The target was a type II toxin-antitoxin system RelE/ParE family toxin from Aurantimonas.

Target sequence: MPLDVRFDPHAERDLDAIGEFIAKDSPANAVRFLDRVEGFCQKLAEFPEKGRARPDIAPGIRSYSFELRVQVAYRVEDDHLVILRILYAGQRYEDTPD

Starting nanobody, numbered sequentially like the target: QVKLEESGGGLVQAGRSLRLSCAASEHFSNFRYMGWFRQAPGKERESVAVIFISGNFISYADSVKGRFTISRDNAKKTLYLQMNSLKPEDTAVYYCAANGKSGVNTLSWGQGTQVTVSS

Co-folded model of the target and the binder:
């Protein structure tokens, strides 16, 4: 019954940037981080209501903290979980570039 | 989708060298990272060497540092693993893997190539 997970292009670029940031110090840690993000997104697709509603950003947007330094912003669309942004180390959704 | 094909495995005496190749069906710019993994009988698959394509950041498992070298040829879409000073404990099926940029973890695997190191 899990929703199918899709990534907005902005979220894909977020992952690329975070992965590279970690990899410059430890490629092994970057691989493990990417694996954990995938597992988290799959679990979120099973229980999409667990995230905090963010009507301050826009209707339908939710966010969920993943580990201490990561926030995942997402929206449910029909039968998909759409990952909108992945925010690292205190980045805020409102401050992310378009 | 992404197709990965390993080659270069075989039977080799301890102390000798082998070079593995992995031909990819896509340009490496489509991947976040690529790597070599291995699985010995009765053991879990383990990471051997990983390269992050952007920035060219490389990591090795402790058991192979100083002996194995990962490298790539972007024009040939080929990833290499130079394995020097081979030991019997390096005996395993070696797999090439690539993590795509589309989606979180579109990890694609080759079929594997057997490396057997005799003492």
């Amino acid at each position: 019954m899990p929703l199918d997970v899709r990534f907005d292009p902005h979220a894909e670029r977020d992952l690329d940037a975070i992965g590279e940031f970690i990899a410059k110090d430890s490629p092994a840690n970057a691989v493990r981080f990417l694996d954990r993000v995938e597992g988290f997104c799959q679990k979120l697709a099973e229980f999409p209501e667990k995230g905090r509603a963010r009507p301050d950003i826009a209707p339908g947007i939710r966010s969920y903290s993943f580990e201490l330094r990561v926030q995942v912003a997402y929206r449910v669309e029909d039968d998909h979980l759409v990952i909108l942004r992945i925010l690292y180390a205190g980045q805020r959704y409102e401050d992310t570039p378009d | 989708q992404v197709k990965l094909e390993e080659s270069g495995g075989g039977l080799v005496q301890a102390g000798r060298s082998l070079r593995l190749s992995c031909a990819a069906s896509e340009h490496f710019s489509n991947f976040r990272y690529m790597g070599w993994f291995r699985q010995a009988p009765g053991k879990e698959r383990e990471s051997v060497a990983v390269i992050f394509i952007s920035g060219n950041f490389i990591s090795y498992a402790d058991s192979v540092k100083g002996r194995f070298t990962i490298s790539r040829d972007n024009a040939k879409k080929t990833l290499y693993l130079q394995m020097n000073s081979l030991k019997p404990e390096d005996t395993a099926v070696y797999y090439c893997a690539a993590n795509g940029k589309s989606g979180v973890n579109t990890l694609s695997w080759g079929q594997g190539t057997q490396v057997t190191v005799s003492s």

All structures and binding effects described here were predicted by computation, not measured in a laboratory.

## Design 1: N99Q+S102E

The CDR3 substitutions N99Q+S102E were predicted to be helpful relative to the starting nanobody. Asn99 had made no steady contact, whereas the longer Gln99 just reached target Leu34, Asp35 and Glu38. Ser102 had grazed target Glu12, and Glu102 also brushed Arg6 and Phe7. Nearby, binder Val104 gained packing against target Cys41 and Gln42, and the backbone of binder Asn105 hydrogen-bonded to Glu38. The pair may have seated the loop better, and this design became the reference.

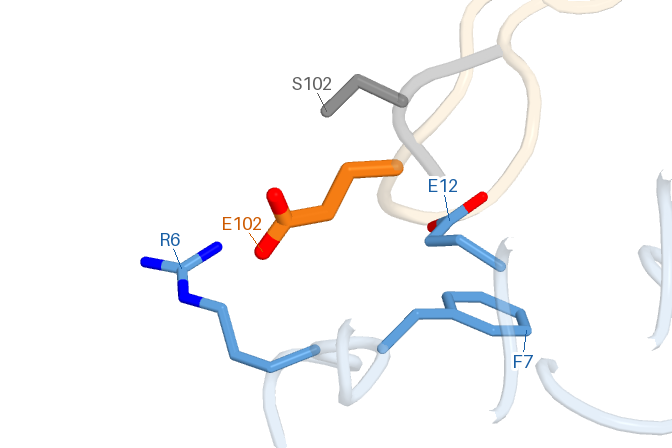
S102E beside target Arg6, Phe7 and Glu12, with the old side chain in gray, the new one in orange and target residues in blue. These views use one predicted model apiece and draw its polar contacts as dashes; the text goes by what most predictions agree on, which may be fewer bonds.

## Design 2: S59K+V104T

With S59K+V104T, predicted affinity was far lower, and the reference stayed. No reliable binding pose emerged, so only the old contacts offered clues. Ser59 in CDR2 had hydrogen-bonded to the backbone of target Ala23 and rested against Ala23 and Pro27, a snug spot for a long lysine. Val104 had nestled against target Val5, Cys41 and Gln42, where threonine would replace a methyl group with a polar hydroxyl. Either change could have been responsible.

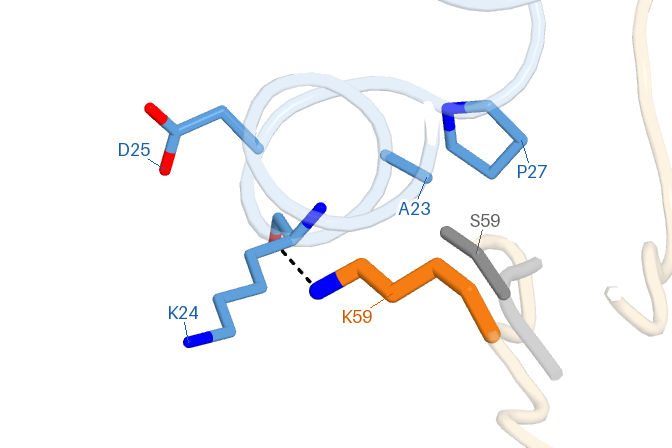
S59K with target Ala23, Lys24, Asp25 and Pro27.

## Design 3: R32Y+F52I+G103R+L107I

The calculation disfavored R32Y+F52I+G103R+L107I, and the set was dropped. In CDR1, Tyr32 kept the packing against target Leu15 and Leu34 but could not reproduce arginine's salt bridge to Asp16. In CDR2, Phe52 had spanned target Gly19, Glu20, Ala23 and Leu34, while the smaller Ile52 sat against Ala23, Pro27 and Ala30. Arg103 found no steady partner, and Ile107 met target Asp35. Binder Tyr33 gained a hydrogen bond to Asp35, but framework Phe37 and Ser47 lost their hold on target Val31 and Ala28. The losses apparently outweighed the gains.

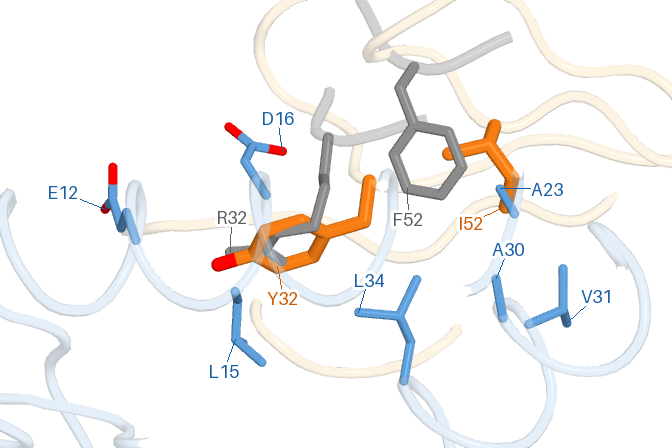
F52I and R32Y among target Glu12, Leu15, Asp16, Ala23, Ala30, Val31 and Leu34.

## Design 4: K101R

K101R in CDR3 was computed to be favorable and became the reference. Lys101 had only skimmed target Glu12, but Arg101 formed a salt bridge with Asp16. These acidic residues lie one turn apart on a target helix. Both binder side chains are positive, so the advantage probably came from arginine's reach and its broad guanidinium group, which pairs well with a carboxylate.

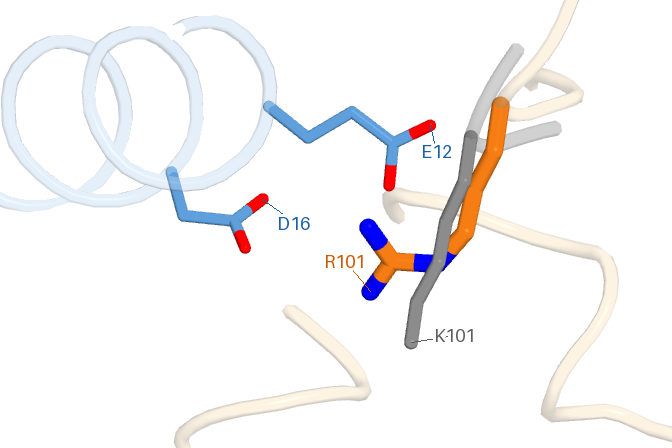
K101R beside target Glu12 and Asp16.

## Design 5: I58K

I58K in CDR2 was predicted to be harmful and was not kept. Neither isoleucine nor lysine made steady contact with the target. The only notable change was a new salt bridge from binder Arg32 to target Glu12, so the contacts did not explain the result.

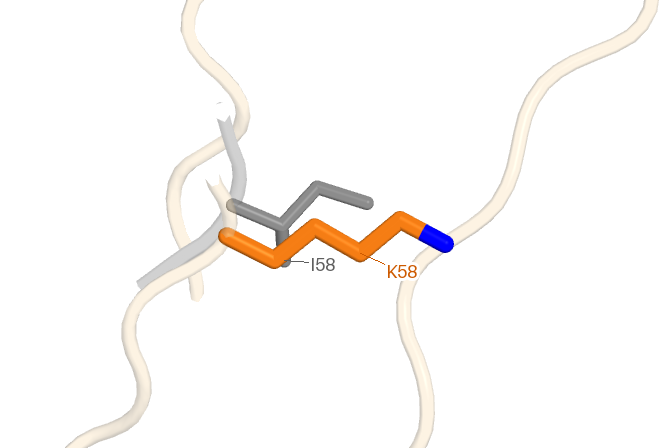
I58K, with no target residue close enough to be drawn.

## Design 6: Q99K+G103T

The calculation favored Q99K+G103T, making it the new reference. Gln99 had been hydrogen-bonded to target Glu38, and Lys99 turned that into a salt bridge. Thr103, like the glycine before it, lightly touched target Val5, Phe7 and Glu38. Binder Arg32 gave up packing on target Leu34 but gained a salt bridge and a hydrogen bond with Glu12. A close approach between the like charges of binder Glu102 and target Glu12 also disappeared. Better charge pairing may have helped, as might a stiffer loop without glycine, but the two substitutions' effects could not be separated.

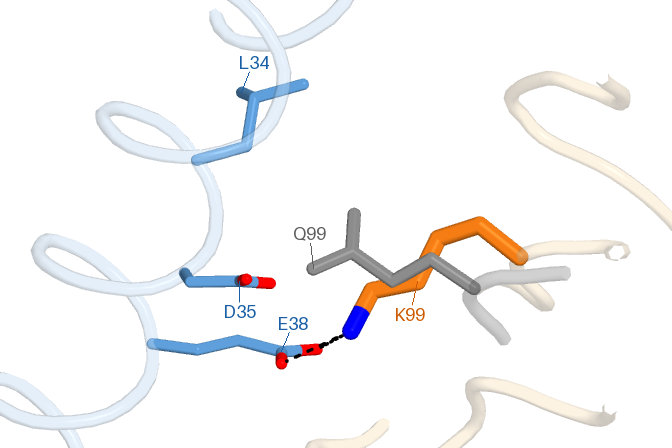
Q99K with target Leu34, Asp35 and Glu38.

## Design 7: S54A+K99Q

Predicted affinity was much lower for S54A+K99Q, which left the reference in place. Ser54 in CDR2 had grazed target Asp16, while Ala54 lay against Glu20. Gln99 lost lysine's salt bridge to target Glu38 and only brushed Leu34. The whole pose shifted, and binder Ser47 and Ser59 lost their hydrogen bonds to the backbone of target Ala28 and Ala23. That wider rearrangement may have mattered more than either side chain's own contacts.

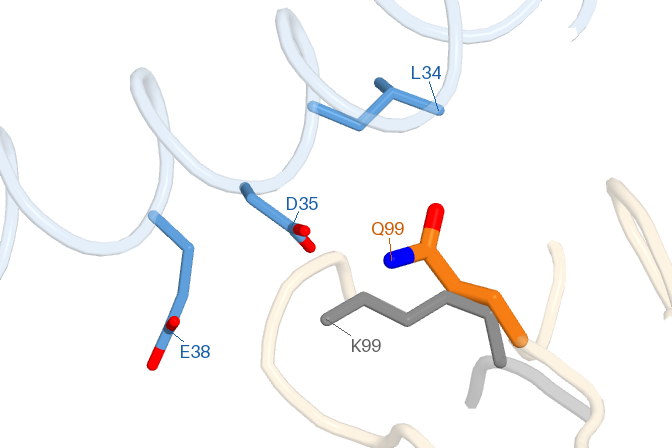
K99Q with target Leu34, Asp35 and Glu38.

## Design 8: S54I+S59I

S54I+S59I was computed to be strongly unfavorable and was discarded. The complex could not be modelled with confidence. Ser54 had been only marginally involved, but Ser59 had fitted against target Ala23 and Pro27, hydrogen-bonding to the Ala23 backbone. Isoleucine is bulkier and lacks the hydroxyl for that bond. Together with design 2, this suggested a need for a small polar residue at binder position 59, though neither design changed it alone.

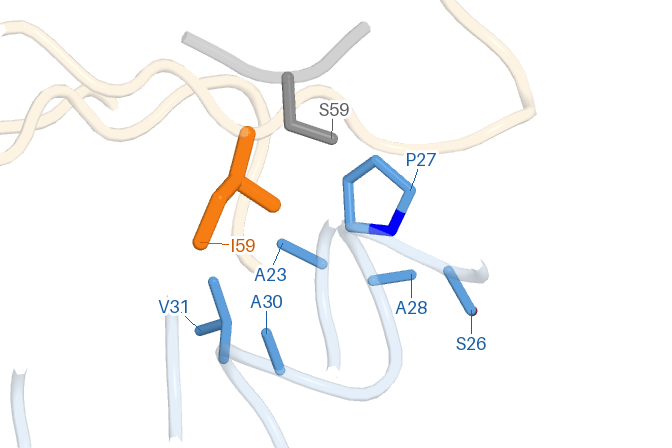
S59I with target Ala23, Ser26, Pro27, Ala28, Ala30 and Val31.

## Design 9: R101K+E102G

R101K+E102G was predicted to be harmless but no improvement, so the reference stayed. Arg101 had formed salt bridges with target Glu12 and Asp16, whereas Lys101 scarcely reached Glu12. Gly102 preserved glutamate's hydrogen bonds to the backbone of target Phe7 and to Glu12, because they came from the binder's main chain. Removing a negative charge near Glu12 may have offset the lost salt bridges, or those bridges may have mattered less in this setting.

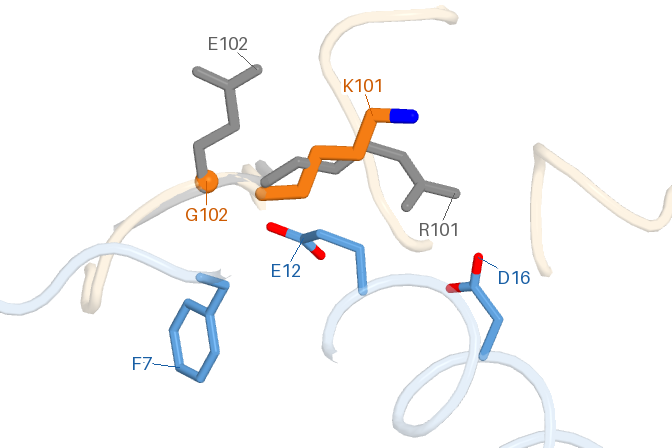
E102G and R101K beside target Phe7, Glu12 and Asp16.

## Design 10: N30I+S54A+I58K+K99Q

Predicted affinity was higher with N30I+S54A+I58K+K99Q, and all four substitutions entered the reference. Binder positions 30 and 58 made no steady contact before or after, and Ala54 grazed target Asp16 as serine had. Gln99 rested against target Glu38 without lysine's salt bridge. Binder Arg32 took over that bridge, releasing Asp16, while binder Thr106 added a hydrogen bond to Glu38.

Three of these substitutions had appeared in the disfavored designs 5 and 7. Adding N30I+I58K to design 7 thus reversed its outcome through residues away from the contact surface. They may have altered how the loops sat, but the contacts did not show how.

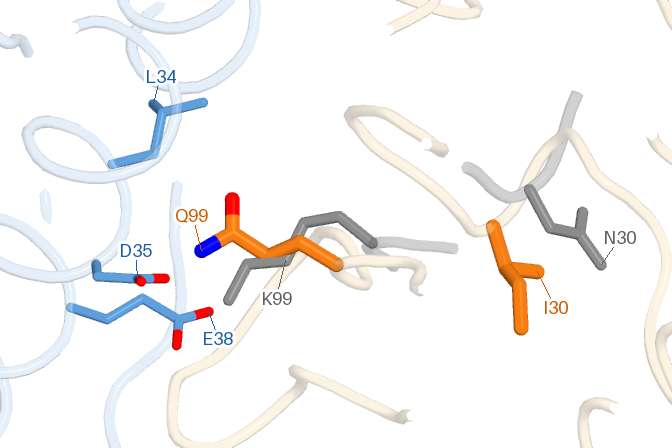
K99Q and N30I, with target Leu34, Asp35 and Glu38.

## Design 11: F52Y+E102S

The calculation strongly disfavored F52Y+E102S, and the reference was retained. There was no dependable pose to inspect. Phe52 had covered target Gly19, Glu20, Ala23, Ala30 and Leu34, a largely nonpolar patch where tyrosine's hydroxyl might be crowded or buried without a partner. Glu102 had bonded through its backbone, which even glycine could do. That made F52Y the likelier cause, although it was not tested alone.

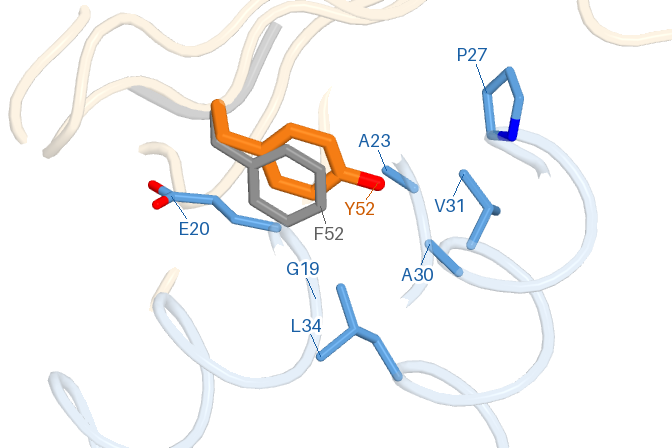
F52Y with target Gly19, Glu20, Ala23, Pro27, Ala30, Val31 and Leu34.

## Design 12: R32N+E102I+V104A+L107I

R32N+E102I+V104A+L107I was predicted to be very harmful and was set aside. It gave no trustworthy pose. Short, neutral asparagine could not replace Arg32's salt bridges to target Glu12 and Glu38. Alanine would fill less of the space Val104 had occupied among target Val5, Phe7, Glu38 and Gln42. Branched Ile102 might also have strained the backbone pairing with Phe7, while Leu107 had only brushed target Asp35 and had little contact to lose.

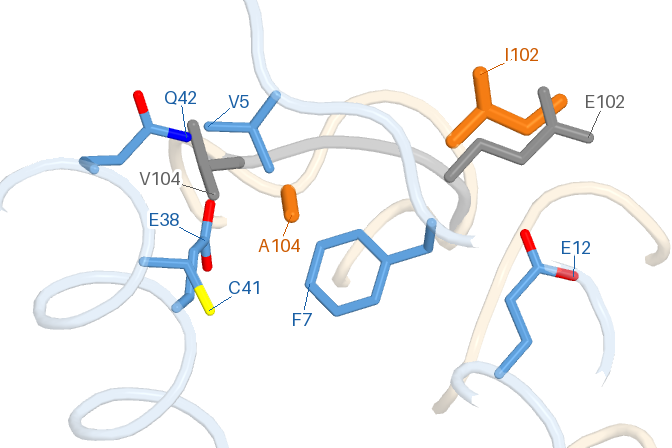
V104A and E102I with target Val5, Phe7, Glu12, Glu38, Cys41 and Gln42.

## Design 13: F52M+F57S+R101K+L107F

For F52M+F57S+R101K+L107F, predicted affinity was far lower, and nothing was carried forward. The binder could not be placed reliably. It had lost both CDR2 phenylalanines: Phe52 from the nonpolar patch, and Phe57 from its seat on target Glu20, Ala23 and Lys24. Flexible methionine and tiny serine probably could not replace those broad, flat rings. Giving up Arg101's salt bridges and enlarging the peripheral Leu107 may have contributed too.

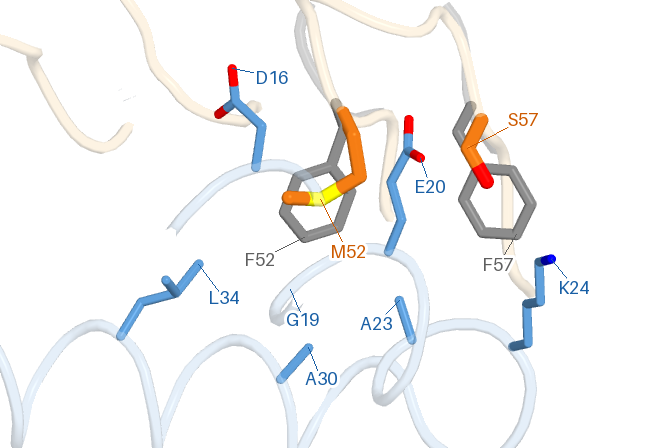
F52M and F57S with target Asp16, Gly19, Glu20, Ala23, Lys24, Ala30 and Leu34.

## Design 14: R32Y+V104R

R32Y+V104R was computed to be highly unfavorable, so the reference was unchanged. Tyr32 lay against target Glu12, Leu15 and Asp16, but the salt bridges to Glu12 and Glu38 were gone. Arg104 only grazed Glu38, abandoning valine's packing against target Val5, Phe7 and Gln42. Binder Arg101 also lost its bridge to Glu12, and Glu102 its backbone bond to Phe7. A long, charged residue in valine's compact site may have pried CDR3 away, compounding the loss at position 32.

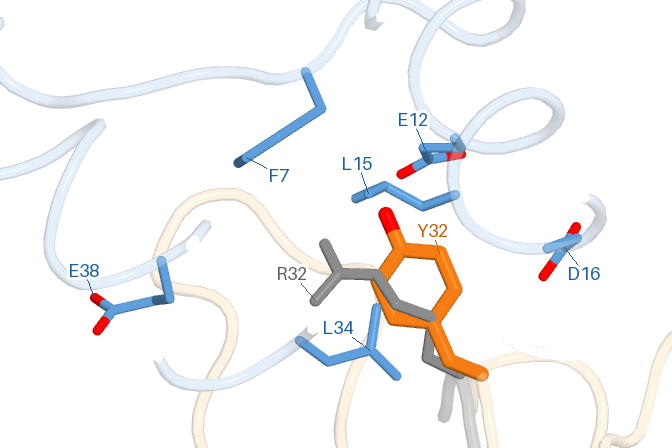
R32Y with target Phe7, Glu12, Leu15, Asp16, Leu34 and Glu38.

## Design 15: Q99K+E102G

Q99K+E102G left predicted affinity about the same and did not displace the reference. Lys99 regained its salt bridge to target Glu38, but binder Arg32 and Thr106 lost their bonds to that residue, and Arg32 returned to target Asp16. Glu38 seemed simply to have exchanged partners. Gly102 again kept the main-chain hydrogen bonds to target Phe7 and Glu12, suggesting that the glutamate side chain was dispensable.

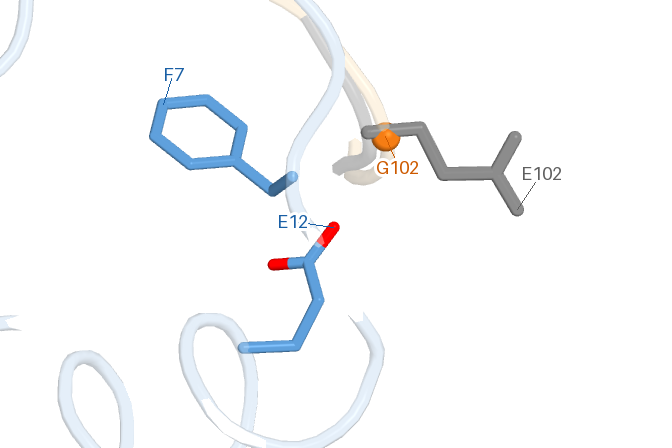
E102G beside target Phe7 and Glu12.

## Design 16: V50L+F52Y+N105V+T106I

V50L+F52Y+N105V+T106I was heavily disfavored by the calculation and was not adopted. No credible pose was found. Val50 had rested on target Pro27, so leucine and Tyr52 both added bulk where CDR2 already met the target. In CDR3, Asn105 had hydrogen-bonded to target Gln42, and Thr106 to Glu38. Valine and isoleucine side chains cannot make such bonds, so both crowding and lost polar contacts were plausible causes.

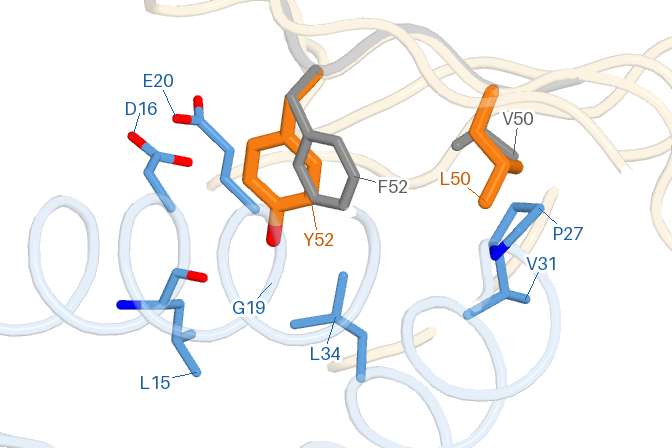
F52Y and V50L laid onto the reference pose, with target Leu15, Asp16, Gly19, Glu20, Pro27, Val31 and Leu34.

## The final design

Design 10 was the best overall, with a confidently modelled interface and much higher predicted affinity than the starting nanobody. It carried N30I+S54A+I58K+N99Q+K101R+S102E+G103T.

Final sequence: QVKLEESGGGLVQAGRSLRLSCAASEHFSIFRYMGWFRQAPGKERESVAVIFIAGNFKSYADSVKGRFTISRDNAKKTLYLQMNSLKPEDTAVYYCAAQGRETVNTLSWGQGTQVTVSS

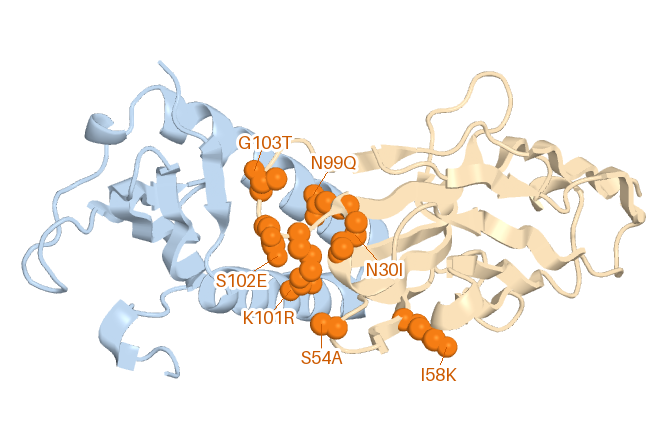
The final complex, with the target in pale blue, the binder in pale orange and side chains that differ from the start as orange spheres.

## What this target wants

The predictions favored nonpolar cover for the target surface from Gly19 to Leu34. Binder Phe52 and Phe57 supplied flat rings, supported by Tyr33, Phe37 and Val50, while the small Ser47 and Ser59 hydrogen-bonded to the target backbone. For the target's acidic Glu12, Asp16 and Glu38, they favored arginine at binder positions 32 and 101, with either glutamine or lysine at 99.

In CDR3, the favored arrangement paired the backbone of position 102, as glutamate or glycine, with target Phe7. Compact, hydrophobic Val104 sat against target Val5 and Phe7, flanked by polar Thr103, Asn105 and Thr106, which hydrogen-bonded to the Val5 backbone, Gln42 and Glu38, respectively.

The predictions argued against replacing Arg32, Phe52 or Val104, enlarging Ser59, or making positions 105 and 106 nonpolar. These warnings all came from combined substitutions, so individual blame remained uncertain. Effects at positions 54, 58 and 99 depended on the surrounding sequence, and such changes are best judged in combination.